# Design review: a minibinder against an Aliarcobacter butzleri cupin domain-containing protein

The binder covers a surface of β-strands on the cupin domain-containing protein from Aliarcobacter butzleri, where aromatic and aliphatic side chains lie among threonines and a few charged residues. The structures described here are computational estimates, as is every gain, loss or lack of change in binding; none is measured.

Target sequence: MSQYILWKNNVGKSTAIYKFEKNSKLSFLDEHNLFDEHIFVISGVFNDGNKKYKEGSFIINPKGTSHIPQSEEECTILVTNE

Starting binder, 67 residues: MRVTILGLGHTYNPETRTLKIVIRARDLDTGKEEVDYEIFPYSKASYELVSEVADRVYRRVVEKLRQ

Here is the predicted structure of the unmutated complex.
Amino acid sequence: MSQYILWKNNVGKSTAIYKFEKNSKLSFLDEHNLFDEHIFVISGVFNDGNKKYKEGSFIINPKGTSHIPQSEEECTILVTNE
Amino acid sequence: MRVTILGLGHTYNPETRTLKIVIRARDLDTGKEEVDYEIFPYSKASYELVSEVADRVYRRVVEKLRQ
């Protein structure tokens, strides 16, 4: 996984682009305790551990939720935590 | 001028199939705040385009803060 941070502040709000390599998995739980997570799938297929989302998908994960991101294929996502 | 970004985010409009990049910033020397955004078709989204749009929006916000 590669991360490109466009912006972040000292209280945990951020916007970043993530690139997942083919057959990559994060080994930790991704929790959204303070802010909602807005995800746009720029390319490929994003697997959040529960559902697969093709490019052009827009996902809002409410604060207080969690997931373990996975990718069977290469994908790129734009993520804002606000 | 000392500029800080207060927010940088995106939203998506499914009716128009467009992404919107929004930046709000403050000049810490004057307390002035400005906001700007740019909208583009999601089909053109890429790492490169999103980065270019964000840079362009930031430059416009800074120019507004100078006025």

The binder's first strand carries I5, L8, H10 and Y12, and its backbone hydrogen-bonds to target W7, T15 and T80. Binder L19, on the second strand, meets target F40. Binder loop residues Y42 and A45 lie over target F40 and I42 respectively, while Y47 and V50 in the binder's helix cover the area around target I17.

Each mutant is made from the best design so far, called the parent, and is compared with it.

## Y47I

The predicted change in binding for Y47I is an increase. In the parent, this helix tyrosine rests against target Y4 and I17. Isoleucine keeps both partners and also reaches target T76. A compact, branched hydrocarbon probably fits this patch more closely than a flat ring does. Y47I is carried forward.

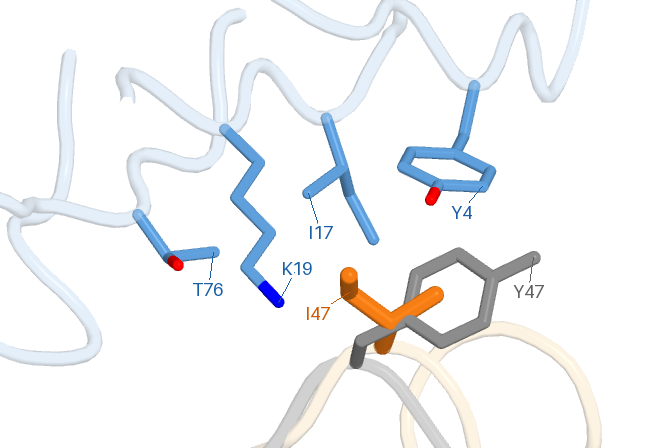
Y47I beside target Y4, I17, K19 and T76, with the old side chain in gray, the new one in orange and target residues in blue. Dashes in these pictures mark polar contacts in a single prediction; the text goes by what most predictions agree on, which may be fewer bonds.

## A45Q

If A45Q goes ahead, the parent is predicted to remain by far the better binder. The methyl group of binder A45, in the loop, touches target I42. The glutamine mutant cannot be placed reliably on the target, so it has no contacts to compare. A long polar side chain may be hard to accommodate so close to the target. The parent keeps A45.

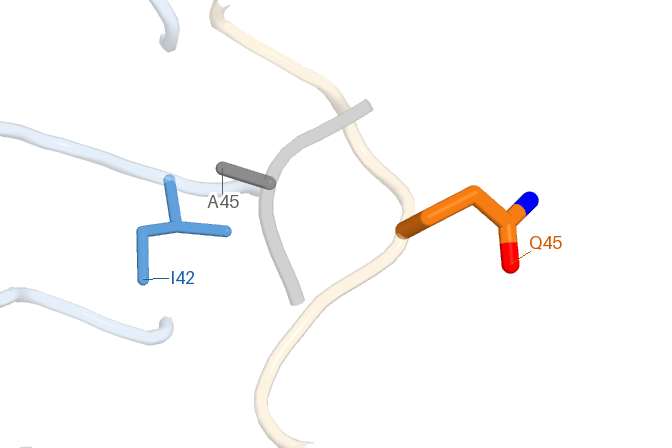
A45Q near target I42, with the mutant laid onto the parent's pose.

## S51F

The binder bearing S51F is predicted to stick to the target far better than the parent. Serine at this helix position only grazes target L6, whereas phenylalanine lies against target Y4, I5, L6 and I17. The neighbouring binder V50 also gains contact with target L6. The likely explanation is that the ring buries a hydrophobic patch that the small, polar serine leaves uncovered. S51F joins Y47I in the parent.

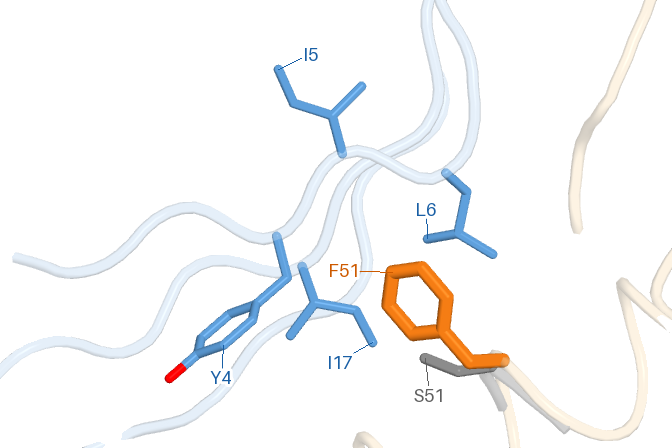
S51F with target Y4, I5, L6 and I17.

## L8F

Note that L8F is expected to weaken the complex greatly. Like the leucine it replaces on the first strand, phenylalanine contacts target L6, W7 and T15 and keeps the backbone hydrogen bond to T15. Elsewhere, binder H10 gains target F58 and binder F51 loses target I5. These modest shifts do not explain so large a loss, though they hint that the ring changes how the binder sits. L8 stays.

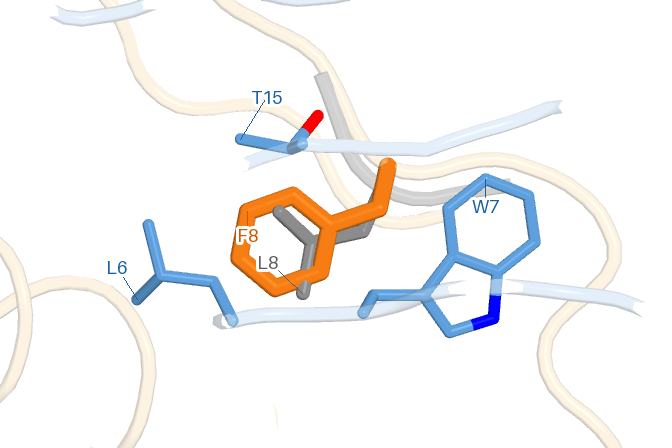
L8F with target L6, W7 and T15.

## F51L

For F51L, the computed change in binding is a decrease. Leucine at this helix position still touches target L6 but gives up target Y4, I5 and I17, and binder V50 loses its own contact with L6. Hydrophobic character alone therefore seems insufficient, since leucine lacks the breadth that lets the ring span the patch. The parent retains F51.

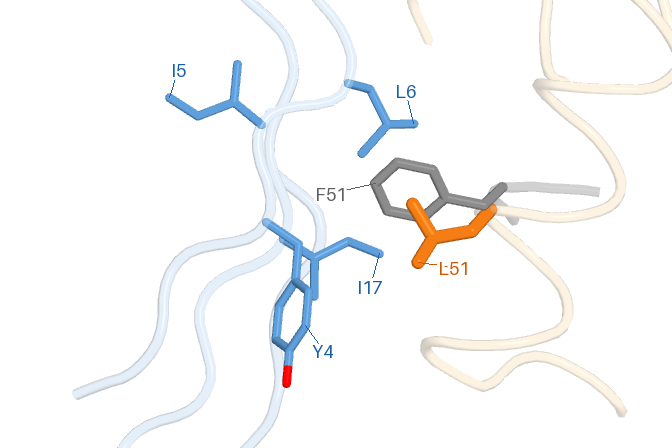
F51L with target Y4, I5, L6 and I17.

## Y12F

If Y12F is made, the mutant is predicted to roughly match the parent as a binder. With or without its hydroxyl, this first-strand ring sits against target F40 and F58. That suggests the ring supplies the useful contact and the hydroxyl adds little. The mutation is not carried forward.

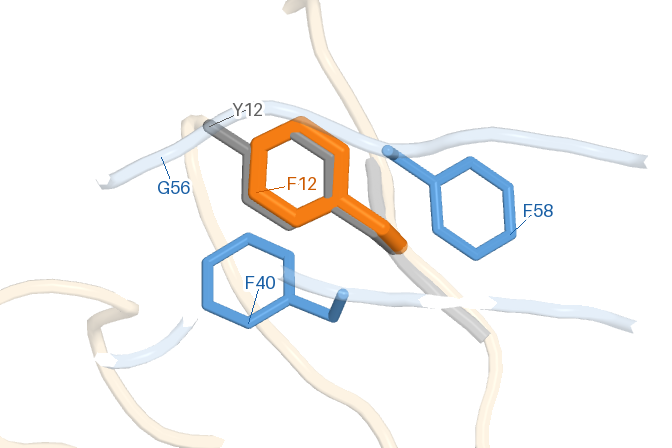
Y12F with target F40, G56 and F58.

## L8W

The binder bearing L8W is predicted to hold the target far less well than the parent. Binder L8 nestles against target L6, W7 and T15, with a backbone hydrogen bond to T15, but the tryptophan mutant yields no trustworthy bound arrangement. Together with L8F, this points to a strand position that suits leucine and tolerates bulky aromatic rings poorly. The parent is unchanged.

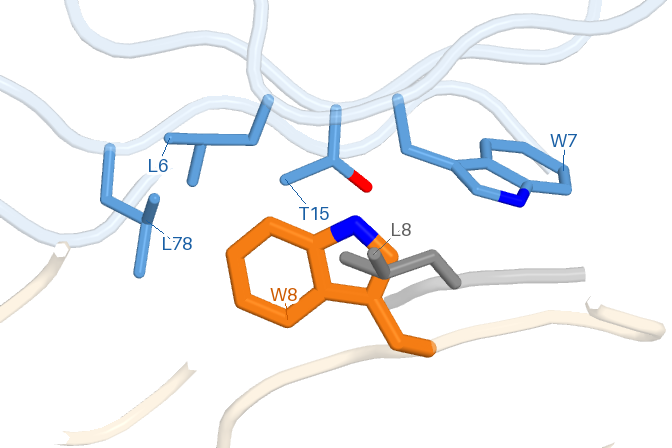
L8W with target L6, W7, T15 and L78.

## I47E

I47E is expected to weaken the complex with the target. Glutamate on the helix still touches target Y4 and I17 and forms a salt bridge with target K19, but the contact with target T76 disappears. Binder A45, V50 and F51 also lose target I42, L6 and I5, respectively. The salt bridge apparently cannot repay the looser packing and the cost of drawing a charge out of water beside nonpolar residues. I47 stays.

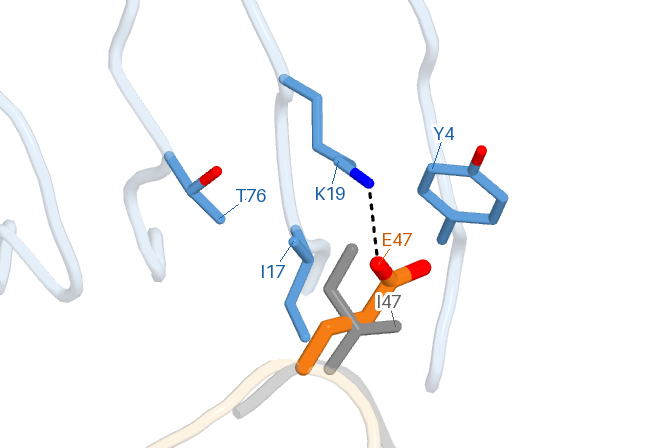
I47E with target Y4, I17, K19 and T76.

## I47M

The predicted change in binding for I47M is essentially none. Methionine keeps target Y4 and I17 and exchanges target T76 for K19, while binder A45 loses target I42 and binder V50 loses target L6. A flexible, uncharged chain seems able to serve this helix position about as well as a branched one, despite those losses. The parent keeps isoleucine.

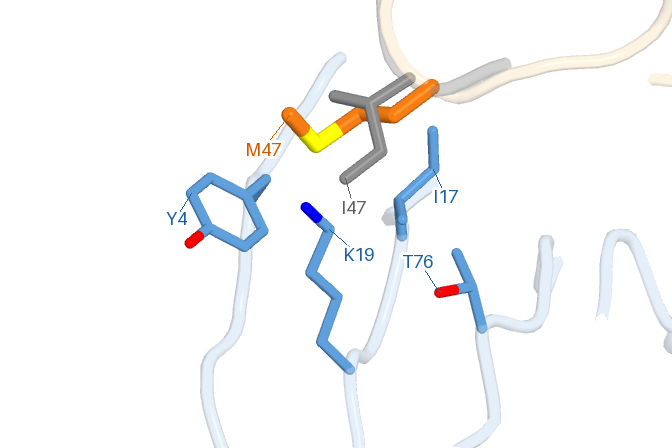
I47M with target Y4, I17, K19 and T76.

## A45S

If A45S goes ahead, the parent is expected to be much the better binder. Alanine touches target I42, whereas serine finds no lasting partner on the target. The effect extends to the helix, where binder V50 loses target L6 and binder F51 loses target I5. In this parent, the added hydroxyl may unsettle the loop and shift the helix that follows it. The mutation is dropped.

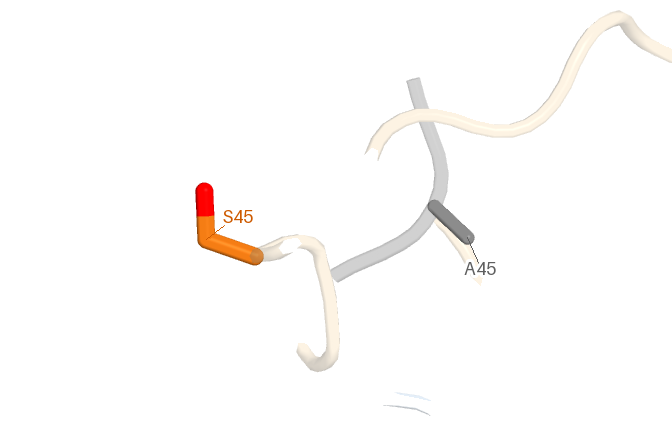
A45S with the parent laid onto the mutant's pose and no target residue near enough to be drawn.

## L19F

The binder carrying L19F is predicted to stick to the target far worse than the parent. Binder L19 reaches from the second strand to target F40, and with phenylalanine in its place no dependable complex emerges. Binder Y12 and Y42 also meet that target ring, so crowding is plausible, but there are no mutant contacts to confirm it. L19 is retained.

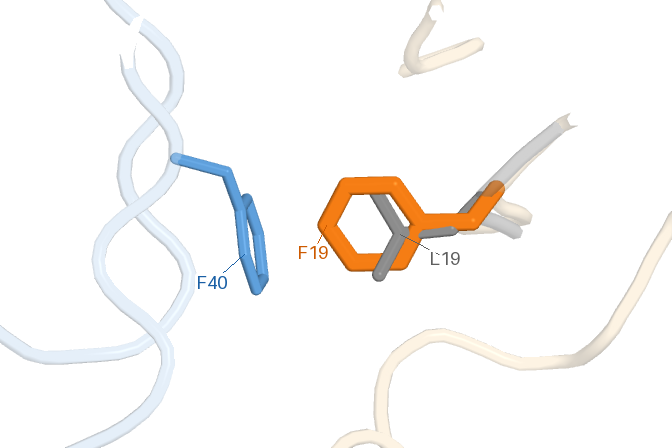
L19F with target F40.

## Y42L

Note that Y42L is expected to leave the complex much weaker. The loop tyrosine lies over target F40 and G56, and leucine keeps only F40. Binder A45 also loses target I42, and the backbone hydrogen bond between binder H10 and target T80 is gone. The branched side chain may seat the loop differently, with effects that reach the first strand. Y42L is not carried forward.

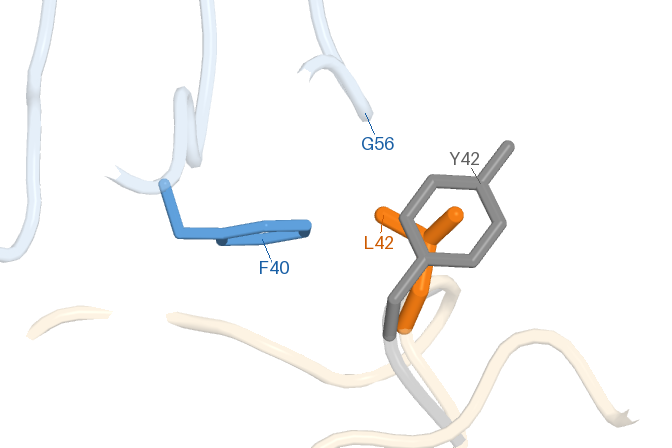
Y42L with target F40 and G56.

## Y42A

For Y42A, the modelled change in binding is an increase. Alanine, like leucine, keeps target F40 and gives up target G56, so losing G56 cannot by itself explain the Y42L result. With alanine, however, the binder's other contacts survive. A methyl group may let the loop settle against target F40 more comfortably than either larger side chain, although the contacts alone do not explain the gain. Y42A joins Y47I and S51F in the parent.

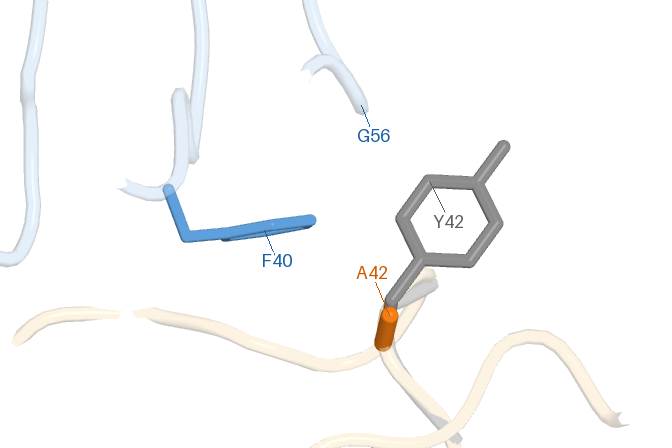
Y42A with target F40 and G56.

## A45S on the A42 parent

If A45S is made in this parent, the mutant is predicted to bind about equally well. Serine now keeps the contact that alanine makes with target I42. The same mutation is very costly when the binder has Y42, and the two parents differ only at that position. The smaller residue there probably gives the loop room to accommodate serine. With nothing gained, A45 stays.

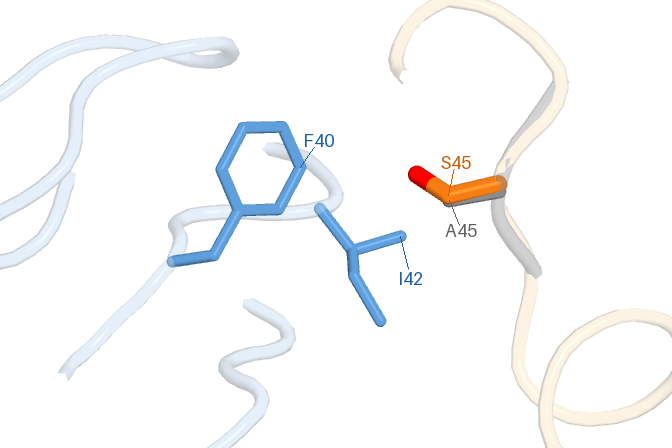
A45S with target F40 and I42.

## A42S

The binder bearing A42S is predicted to stick to the target about as well as the parent. Serine touches target F40 just as alanine does. Small size appears to matter more at this loop position than a strictly nonpolar side chain. The parent keeps A42.

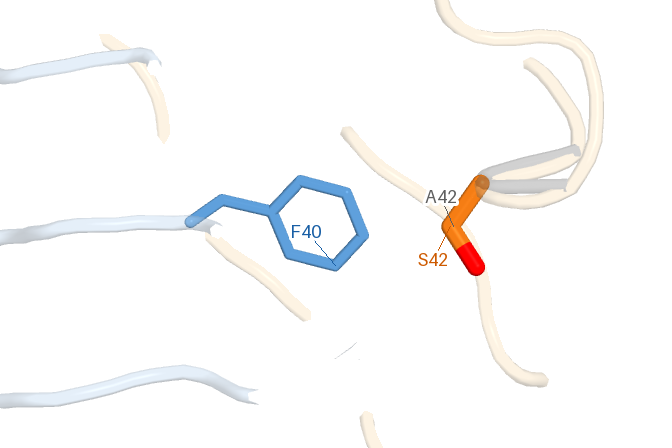
A42S with target F40.

## I5V

I5V is expected to leave the strength of the complex about unchanged. On the first strand, both residues lean against target W7 and form a backbone hydrogen bond with it. Valine retains the β-branching that suits a strand, and isoleucine's extra carbon seems to contribute little. Binder I5 remains.

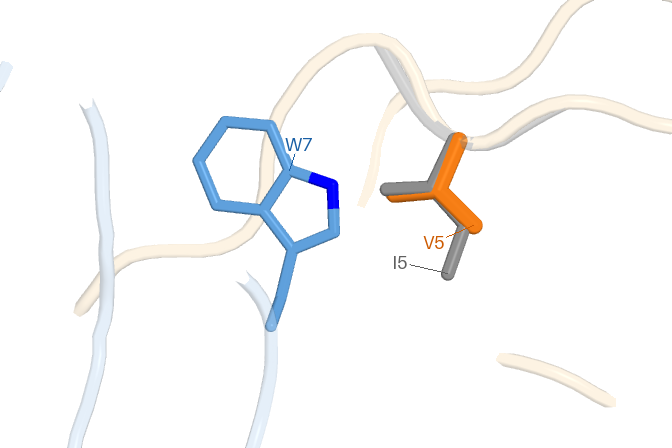
I5V with target W7.

## G9A

The computed change in binding for G9A is negligible. Glycine on the first strand only brushes target T15, T80 and E82, and the same is true of alanine. There seems to be room for a methyl group, but little for it to bury. G9A is not adopted.

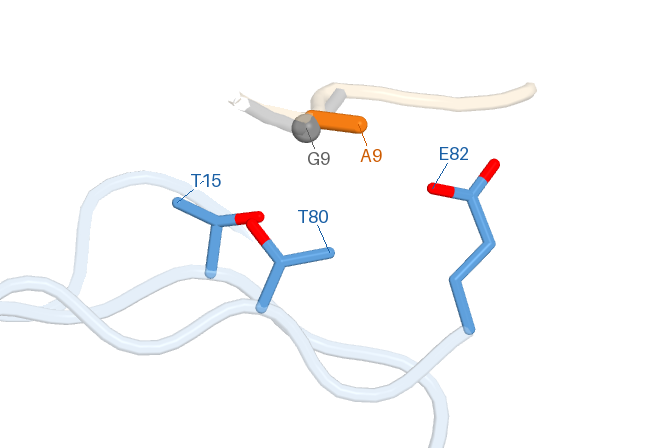
G9A with target T15, T80 and E82.

## L19F on the A42 parent

If L19F goes ahead here, the parent is predicted to remain the far better binder. This time the complex can be modelled: phenylalanine keeps leucine's contact with target F40 and adds target L78, while binder H10 gains target F58. The added contacts do not account for the loss, and may reflect a ring squeezed into a space better suited to leucine. Shrinking binder residue 42 does not rescue this second-strand mutation, and L19 stays.

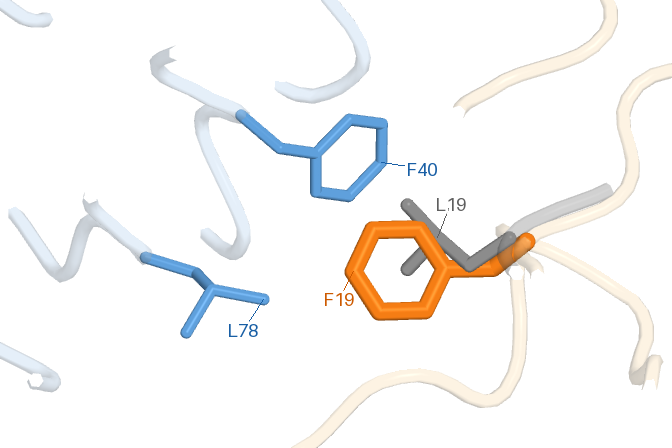
L19F with target F40 and L78.

## Y42A, Y47I and S51F together

The best design of the series carries Y42A, Y47I and S51F. It is predicted to bind far better than the starting binder, and its interface is modelled with confidence.

Final sequence: MRVTILGLGHTYNPETRTLKIVIRARDLDTGKEEVDYEIFPASKASIELVFEVADRVYRRVVEKLRQ

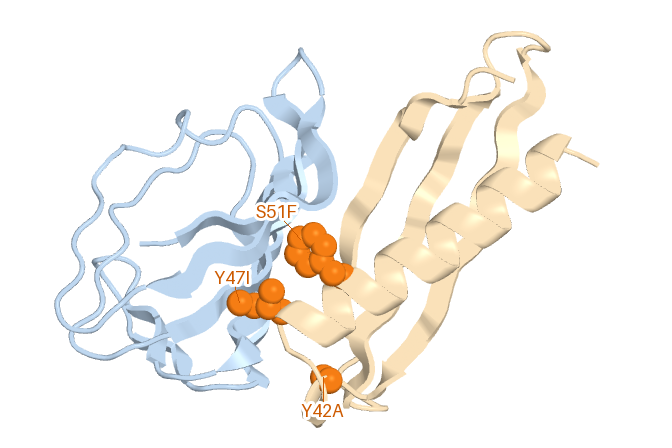
The whole final complex, with the target in pale blue, the binder in pale orange and the side chains changed by Y42A, Y47I and S51F as orange spheres.

## What this target wants from a binder

The predictions favor a first strand held by backbone hydrogen bonds from binder I5, L8 and H10 to target W7, T15 and T80. Binder H10 also contacts target H38, L78 and V79 and makes a further hydrogen bond to T80, though no mutant tests it. Along this strand, position 5 accepts isoleucine or valine, position 9 glycine or alanine, and position 12 tyrosine or phenylalanine. Leucine is favored at binder positions 8 and 19, where every aromatic replacement tried brings a large predicted loss.

On the helix, the predictions favor phenylalanine at binder position 51, spanning target Y4, I5, L6 and I17 with binder V50 alongside. Serine and leucine both cover less of that patch. Binder position 47 does best with isoleucine or methionine; tyrosine is less suitable, as is glutamate despite its salt bridge.

In the loop, the predictions favor small residues: alanine or serine at binder position 42, against target F40, and alanine at position 45, against target I42. Leucine at 42 is best avoided. So is glutamine at 45, although it is tested only alongside Y42. Serine at 45 is tolerated with A42 but not with Y42, so these two binder positions are best chosen together.